User: How does this 66-residue minibinder sit on its target, the bacterial small ribosomal subunit protein bS20?

Target: MPNTKSAERRMRNSARKQKNNRSTTTRLHTLEKNYLQLVTAGKKDEATKAYQAVTSALDKAAKTGTVHRSTASRKKSRLALRLNKVK

Starting binder: SVVSELFDLAPRMPLDDFVDYILAFARREGLSSPEGQAAIETAILKADDQGDDDTADYLERILQAQ

Co-folded model of the target and the binder:
């Protein structure tokens, strides 16, 4: 049952609440964020370990159907390209 | 950090709006700069999440041109 409270209670002034309930996507985004931060900081050894974590999570998500295989493949390929450019 | 802020922003706007924002940001920072490159990367990841291969490929070409 959606939580709609406009009639009973207080106003919420910031933008309307977003409902994006993809917990697997949220976890993957956290791993991708950590990876990209390490790449941007030039920390190749740490980024390599983060890359392995992201690719493992992408492979598992593709196997369970949470993420389409083509999406997982494209993300892995691009992540590898970025890692290879770290000095 | 720039990466953290952009990851927080990405789900709050449509892809086309996010790409416009990212490209303006990256041009200000420098398309070859670490911050500009990282920004474009976040937009590529969002495009991939939505299955928008044309947008992802477009942004990738911008990165490769640097």
């Amino acid at each position: 049952m959606p939580n709609t409270k406009s009639a009973e209670r207080r106003m919420r002034n910031s933008a309307r609440k977003q409902k994006n309930n993809r917990s697997t996507t949220t976890r993957l985004h956290t791993l991708e964020k950590n990876y990209l931060q390490l790449v941007t900081a030039g920390k190749k050894d740490e980024a390599t370990k983060a890359y392995q974590a992201v690719t493992s999570a992408l492979d598992k998500a593709a196997k369970t159907g949470t993420v389409h295989r083509s999406t997982a493949s494209r993300k892995k390929s691009r992540l590898a390209l970025r890692l290879n450019k770290v000095k | 950090s720039v990466v953290s802020e952009l990851f927080d922003l990405a789900p709050r706007m449509p892809l086309d709006d996010f790409v416009d924002y990212i490209l303006a940001f990256a041009r200000r920072e420098g398309l070859s700069s670490p911050e500009g490159q990282a920004a474009i990367e976040t937009a590529i990841l969002k495009a991939d999440d939505q299955g928008d291969d044309d947008t992802a490929d477009y942004l990738e070409r911008i990165l490769q041109a640097q």

Expert: Every structure and binding outcome here is computed rather than measured. In binder helix 1, Val3 and Phe7 lie against the target's helical stretch from His29 to Gln37. Helices 3 and 4 offer an acidic face, where Asp48, Asp49, Asp53, Asp57 and Glu60 form salt bridges with the target's cluster of Arg74, Lys75 and Arg78. Binder Ile44 and Leu45 add nonpolar packing.

User: What does changing binder aspartate 53 to histidine do?

Expert: It is predicted to be beneficial, so this becomes the parent, the design that further edits build on. His53 still rests against target Arg74 but trades the salt bridge for hydrogen bonds, including one through the backbone. These may suit this spot better than another negative charge.

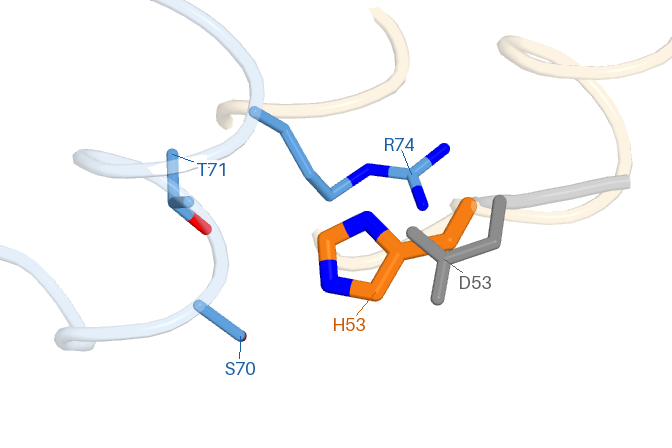
Aspartate 53 to histidine beside target Ser70, Thr71 and Arg74, with the old side chain gray, the new one orange and target residues blue. Dashes in these pictures mark polar contacts in a single prediction; the description keeps to bonds found in a majority of the models.

User: And aspartate 48 to alanine with glutamate 60 to alanine?

Expert: Predicted binding is sharply reduced. In the parent, Asp48 pairs with target Arg74 and Arg78, and Glu60 with target Arg78 and Arg82. The variant cannot be placed reliably, probably because alanine makes no salt bridges, though neither edit is tested alone.

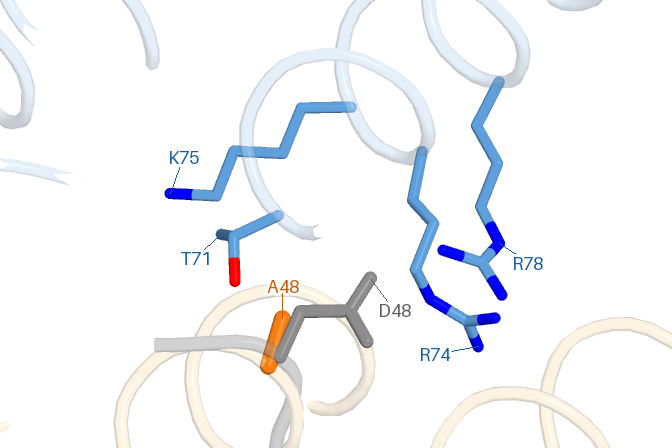
Aspartate 48 to alanine, overlaid on the parent's pose, with target Thr71, Arg74, Lys75 and Arg78.

User: What about phenylalanine 7 to serine with alanine 38 to aspartate?

Expert: The pair is predicted to be strongly deleterious, leaving no dependable pose. Serine removes a ring that lies against target Glu32 and Lys33, while aspartate puts a charge where alanine meets target Thr40. Either could be responsible.

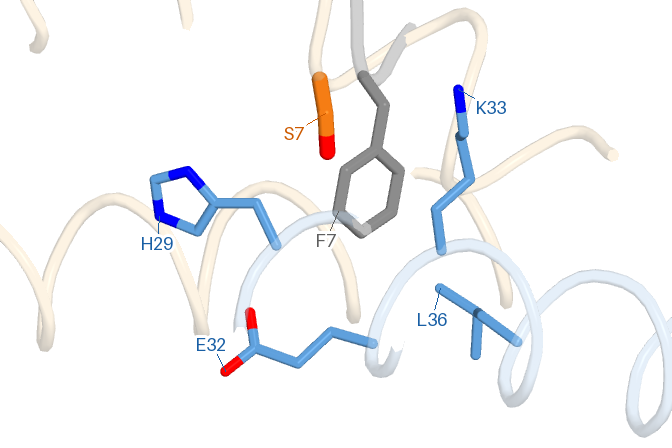
Phenylalanine 7 to serine, overlaid on the parent's pose, with target His29, Glu32, Lys33 and Leu36.

User: Leucine 63 to isoleucine?

Expert: This is predicted to destabilize the complex greatly. Both side chains only graze target Arg82, and binder Asp8 even gains a salt bridge to target Lys33, so the contacts do not explain the result.

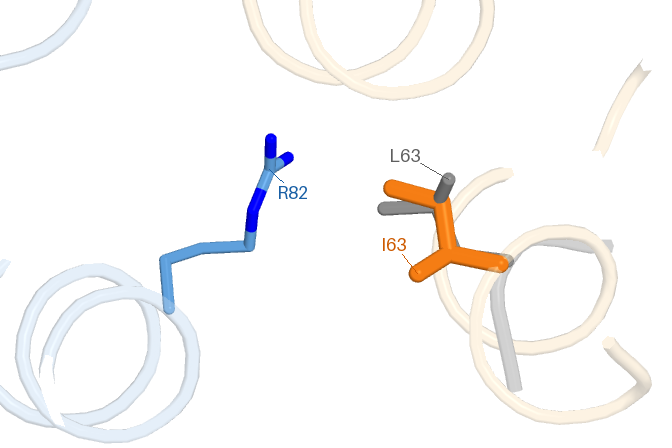
Leucine 63 to isoleucine near target Arg82.

User: How do aspartate 48 to proline and glutamate 60 to leucine fare together?

Expert: Predicted binding falls steeply, and the binder's placement becomes uncertain. The same two acids facing the target's arginines are lost again, and proline may also distort helix 3.

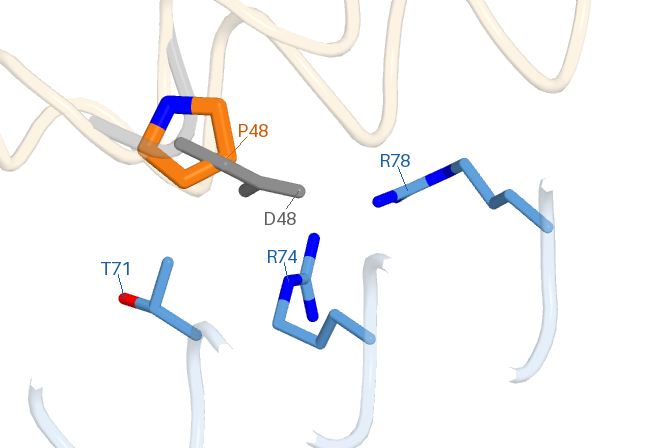
Aspartate 48 to proline, overlaid on the parent's pose, with target Thr71, Arg74 and Arg78.

User: And valine 3 to leucine?

Expert: It is predicted to be highly deleterious. Valine nestles against target Leu36 and Gln37, whereas leucine yields no trustworthy arrangement. Perhaps the longer side chain does not fit.

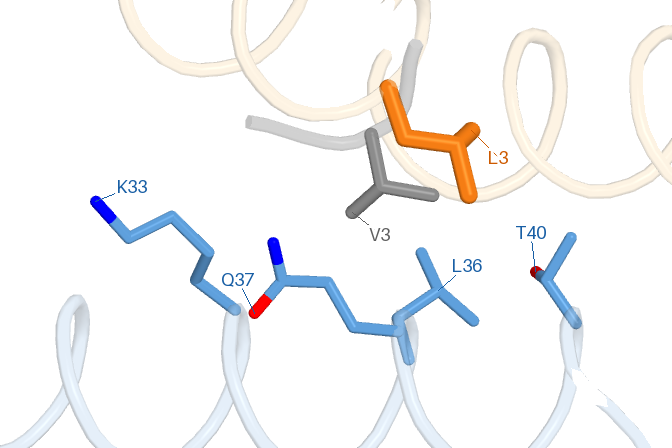
Valine 3 to leucine, overlaid on the parent's pose, with target Lys33, Leu36, Gln37 and Thr40.

User: What happens with serine 32 to alanine plus aspartate 48 to glutamate?

Expert: Predicted binding is improved, and both edits enter the parent. Binder position 32 makes no lasting target contact either way. Glu48 keeps the backbone hydrogen bond with target Thr71 and the salt bridges to target Arg74 and Arg78, and adds packing against target Lys75. Binder Leu45 also reaches target Leu79. The longer acid plausibly helps, but this trial does not isolate it.

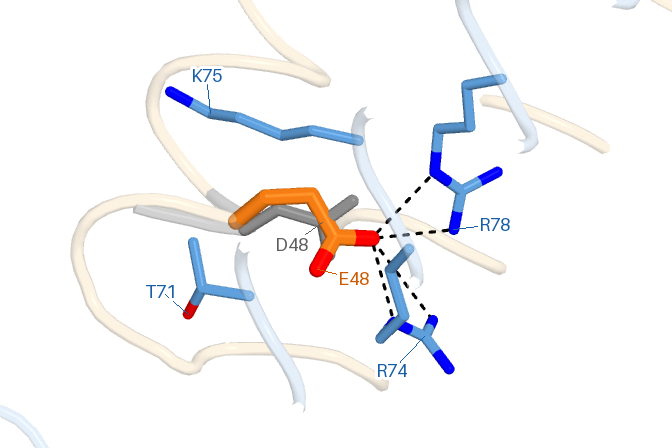
Aspartate 48 to glutamate, with the old binder overlaid on the new pose, beside target Thr71, Arg74, Lys75 and Arg78.

User: Alanine 56 to tyrosine?

Expert: The edit is predicted to destabilize the complex severely. Alanine merely brushes target Arg74 and Arg78. Tyrosine hydrogen-bonds to the latter, but the binder shifts, and its Glu48 loses its bonds to target Thr71 and Arg78. The bulky ring seems to disrupt a better arrangement.

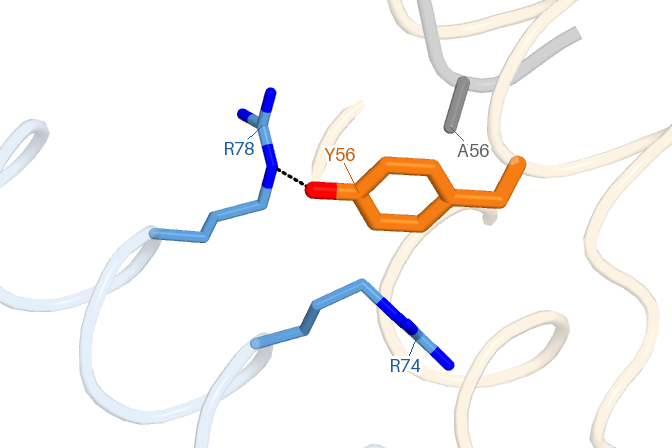
Alanine 56 to tyrosine beside target Arg74 and Arg78.

User: What about aspartate 52 to glutamate?

Expert: That is predicted to be neutral, so the parent stays. Neither acid engages the target consistently from this loop.

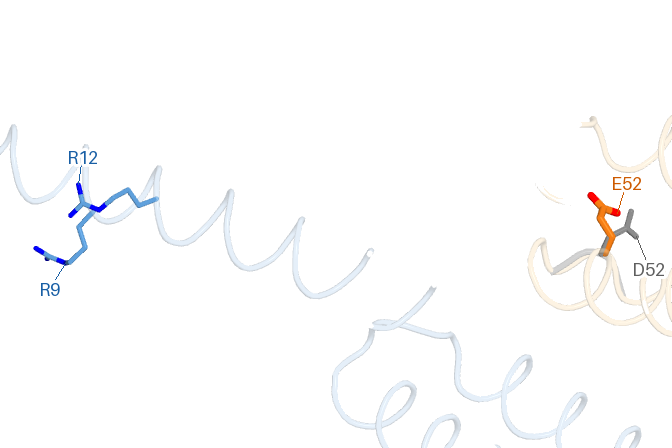
Aspartate 52 to glutamate, shown with target Arg9 and Arg12.

User: And isoleucine 44 to glutamine with glutamate 48 to isoleucine?

Expert: Predicted binding is greatly reduced, and no convincing pose emerges. The edits replace the nonpolar side chain lying along target Arg78 and remove an acid paired with target Arg74 and Arg78. Both losses may matter.

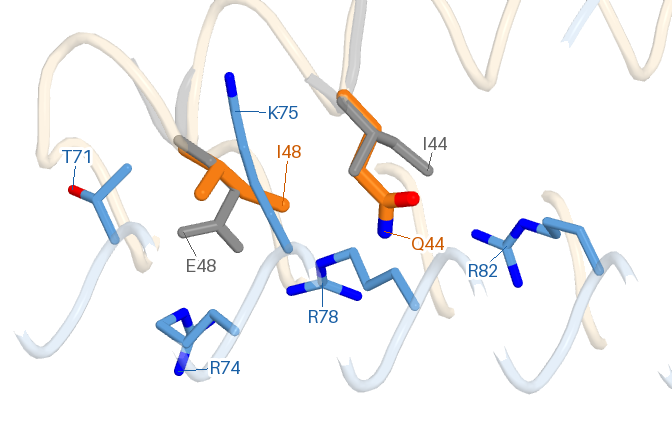
Isoleucine 44 to glutamine and glutamate 48 to isoleucine, overlaid on the parent's pose, with target Thr71, Arg74, Lys75, Arg78 and Arg82.

User: How about glutamate 41 to aspartate with leucine 63 to phenylalanine?

Expert: Predicted binding is essentially unchanged, and neither edit is kept. Like glutamate, Asp41 touches target Leu36 and pairs with target Arg82. Phe63 meets that arginine more fully than leucine does, while binder Leu45 loses contact with target Leu79.

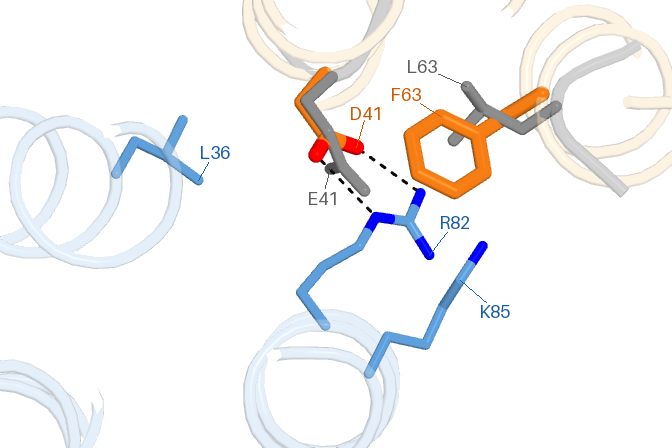
Glutamate 41 to aspartate and leucine 63 to phenylalanine, with target Leu36, Arg82 and Lys85.

User: Aspartate 49 to tryptophan?

Expert: This is predicted to be very deleterious. Although close to the like charge of target Glu32, aspartate hydrogen-bonds to target His29 and forms a salt bridge with target Lys75. Tryptophan gives up those bonds for broad packing and a hydrogen bond to that glutamate, and binder Leu45 loses contact with the lysine. The added surface apparently cannot compensate.

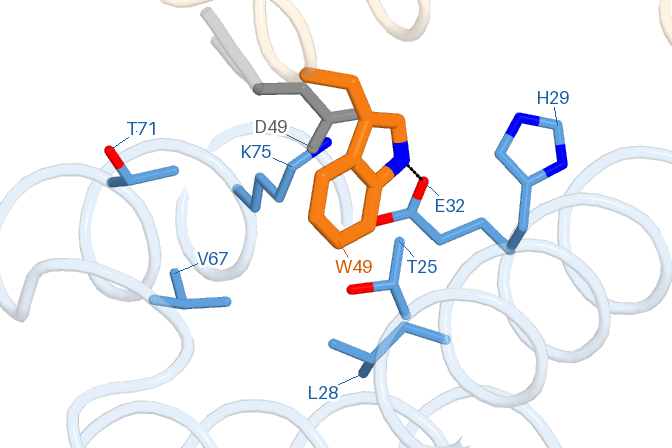
Aspartate 49 to tryptophan among target Leu28, His29, Glu32, Val67 and Lys75.

User: What do serine 1 to tyrosine and histidine 53 to valine do?

Expert: Together they are predicted to destabilize the complex strongly. Tyr1 loses serine's hydrogen bond to target Gln37, and Val53 touches target Arg74 without histidine's hydrogen bonds. The pose moves, and binder Asp57 loses its salt bridge to that arginine. Either edit could be the cause.

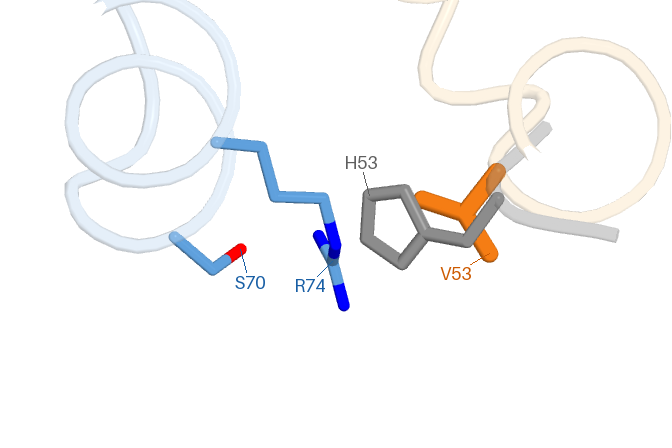
Histidine 53 to valine beside target Ser70 and Arg74.

User: And proline 11 to glutamate with glutamine 50 to glutamate?

Expert: The pair is predicted to stabilize the complex and is carried forward. Proline has no stable target contact, whereas Glu11 hydrogen-bonds to target His29. Position 50 goes from no regular contact to grazing target Lys17. The new bond, a steadier helix 1 or extra negative charge near a basic target could each contribute.

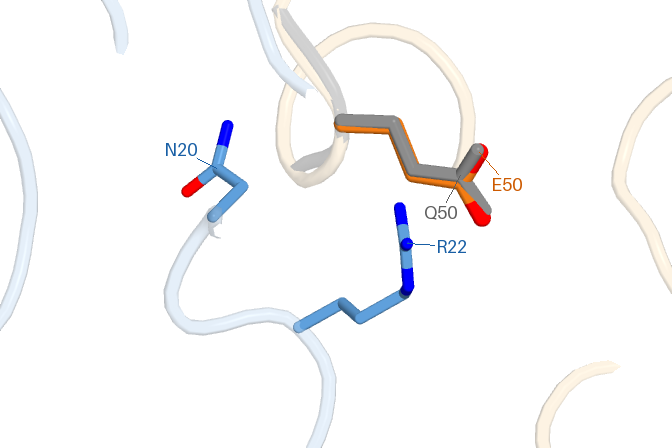
Glutamine 50 to glutamate, with the old binder overlaid on the new pose, shown with target Asn20 and Arg22.

User: What about serine 4 to threonine with leucine 45 to glutamate?

Expert: Predicted binding is drastically reduced, with no reliable placement. Ser4 only skims target Lys33 and Gln37, while Leu45 sits against target Lys75 and Leu79. Putting a charge into that packing is the likelier problem, though the edits are not separated.

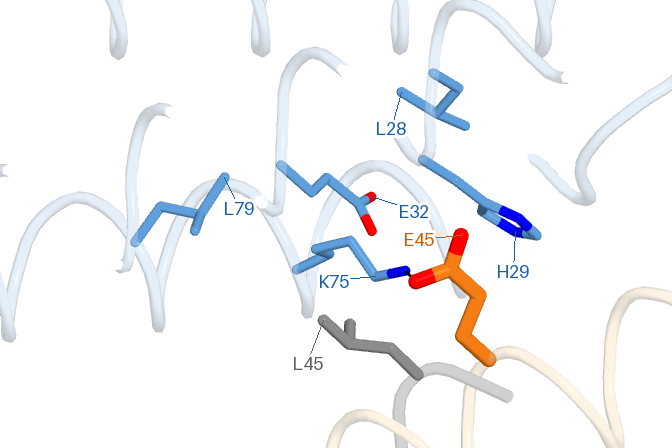
Leucine 45 to glutamate, with target Leu28, His29, Glu32, Lys75 and Leu79.

User: Glutamate 41 to methionine?

Expert: It is predicted to be beneficial and joins the parent. Methionine gives up the salt bridge to target Arg82 but still touches that residue and target Leu36, and now reaches target Arg78 and Leu79. A flexible nonpolar chain seems to suit this patch of leucines and arginine stems.

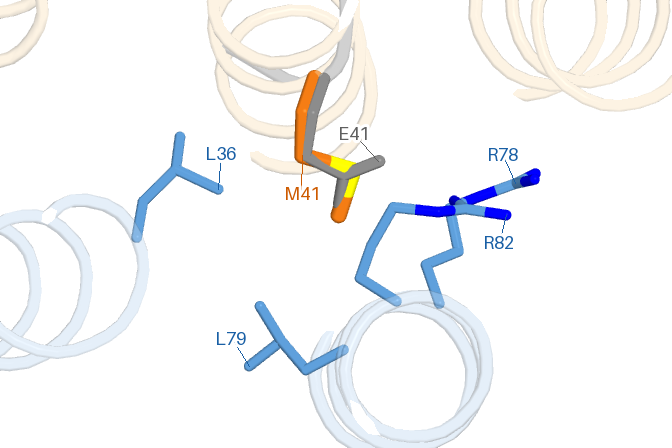
Glutamate 41 to methionine among target Leu36, Arg78, Leu79 and Arg82.

User: Which design is best overall?

Expert: The binder carrying Glu11, Ala32, Met41, Glu48, Glu50 and His53, whose predicted binding is greatly improved over the start, with a confidently modelled interface.

Its sequence: SVVSELFDLAERMPLDDFVDYILAFARREGLASPEGQAAIMTAILKAEDEGDHDTADYLERILQAQ

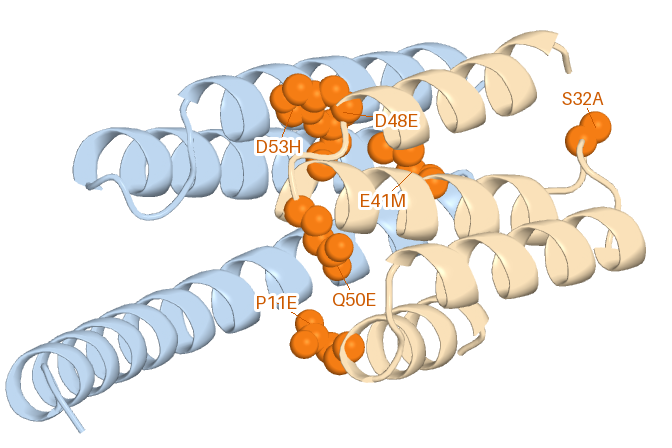
The whole final complex, with the target pale blue, the binder pale orange and side chains that differ from the start as orange spheres.

User: What does this target want from a binder?

Expert: The predictions favor acids at binder positions 48, 49, 57 and 60 facing target Arg74, Lys75, Arg78 and Arg82, with a hydrogen-bonding histidine at binder position 53. Alongside them, they favor nonpolar packing from binder Met41, Ile44 and Leu45, so not every salt bridge is worth keeping. In helix 1, they favor compact Val3, aromatic Phe7 and hydrogen-bonding Glu11. Several of these preferences rest on paired edits, and Asp57 on contacts alone.

They argue against stripping acids from positions 48 and 60, making positions 7, 44 or 45 polar, and putting bulky rings at 49 or 56. Even conservative swaps, such as leucine at 3 or isoleucine at 63, can sharply reduce predicted binding.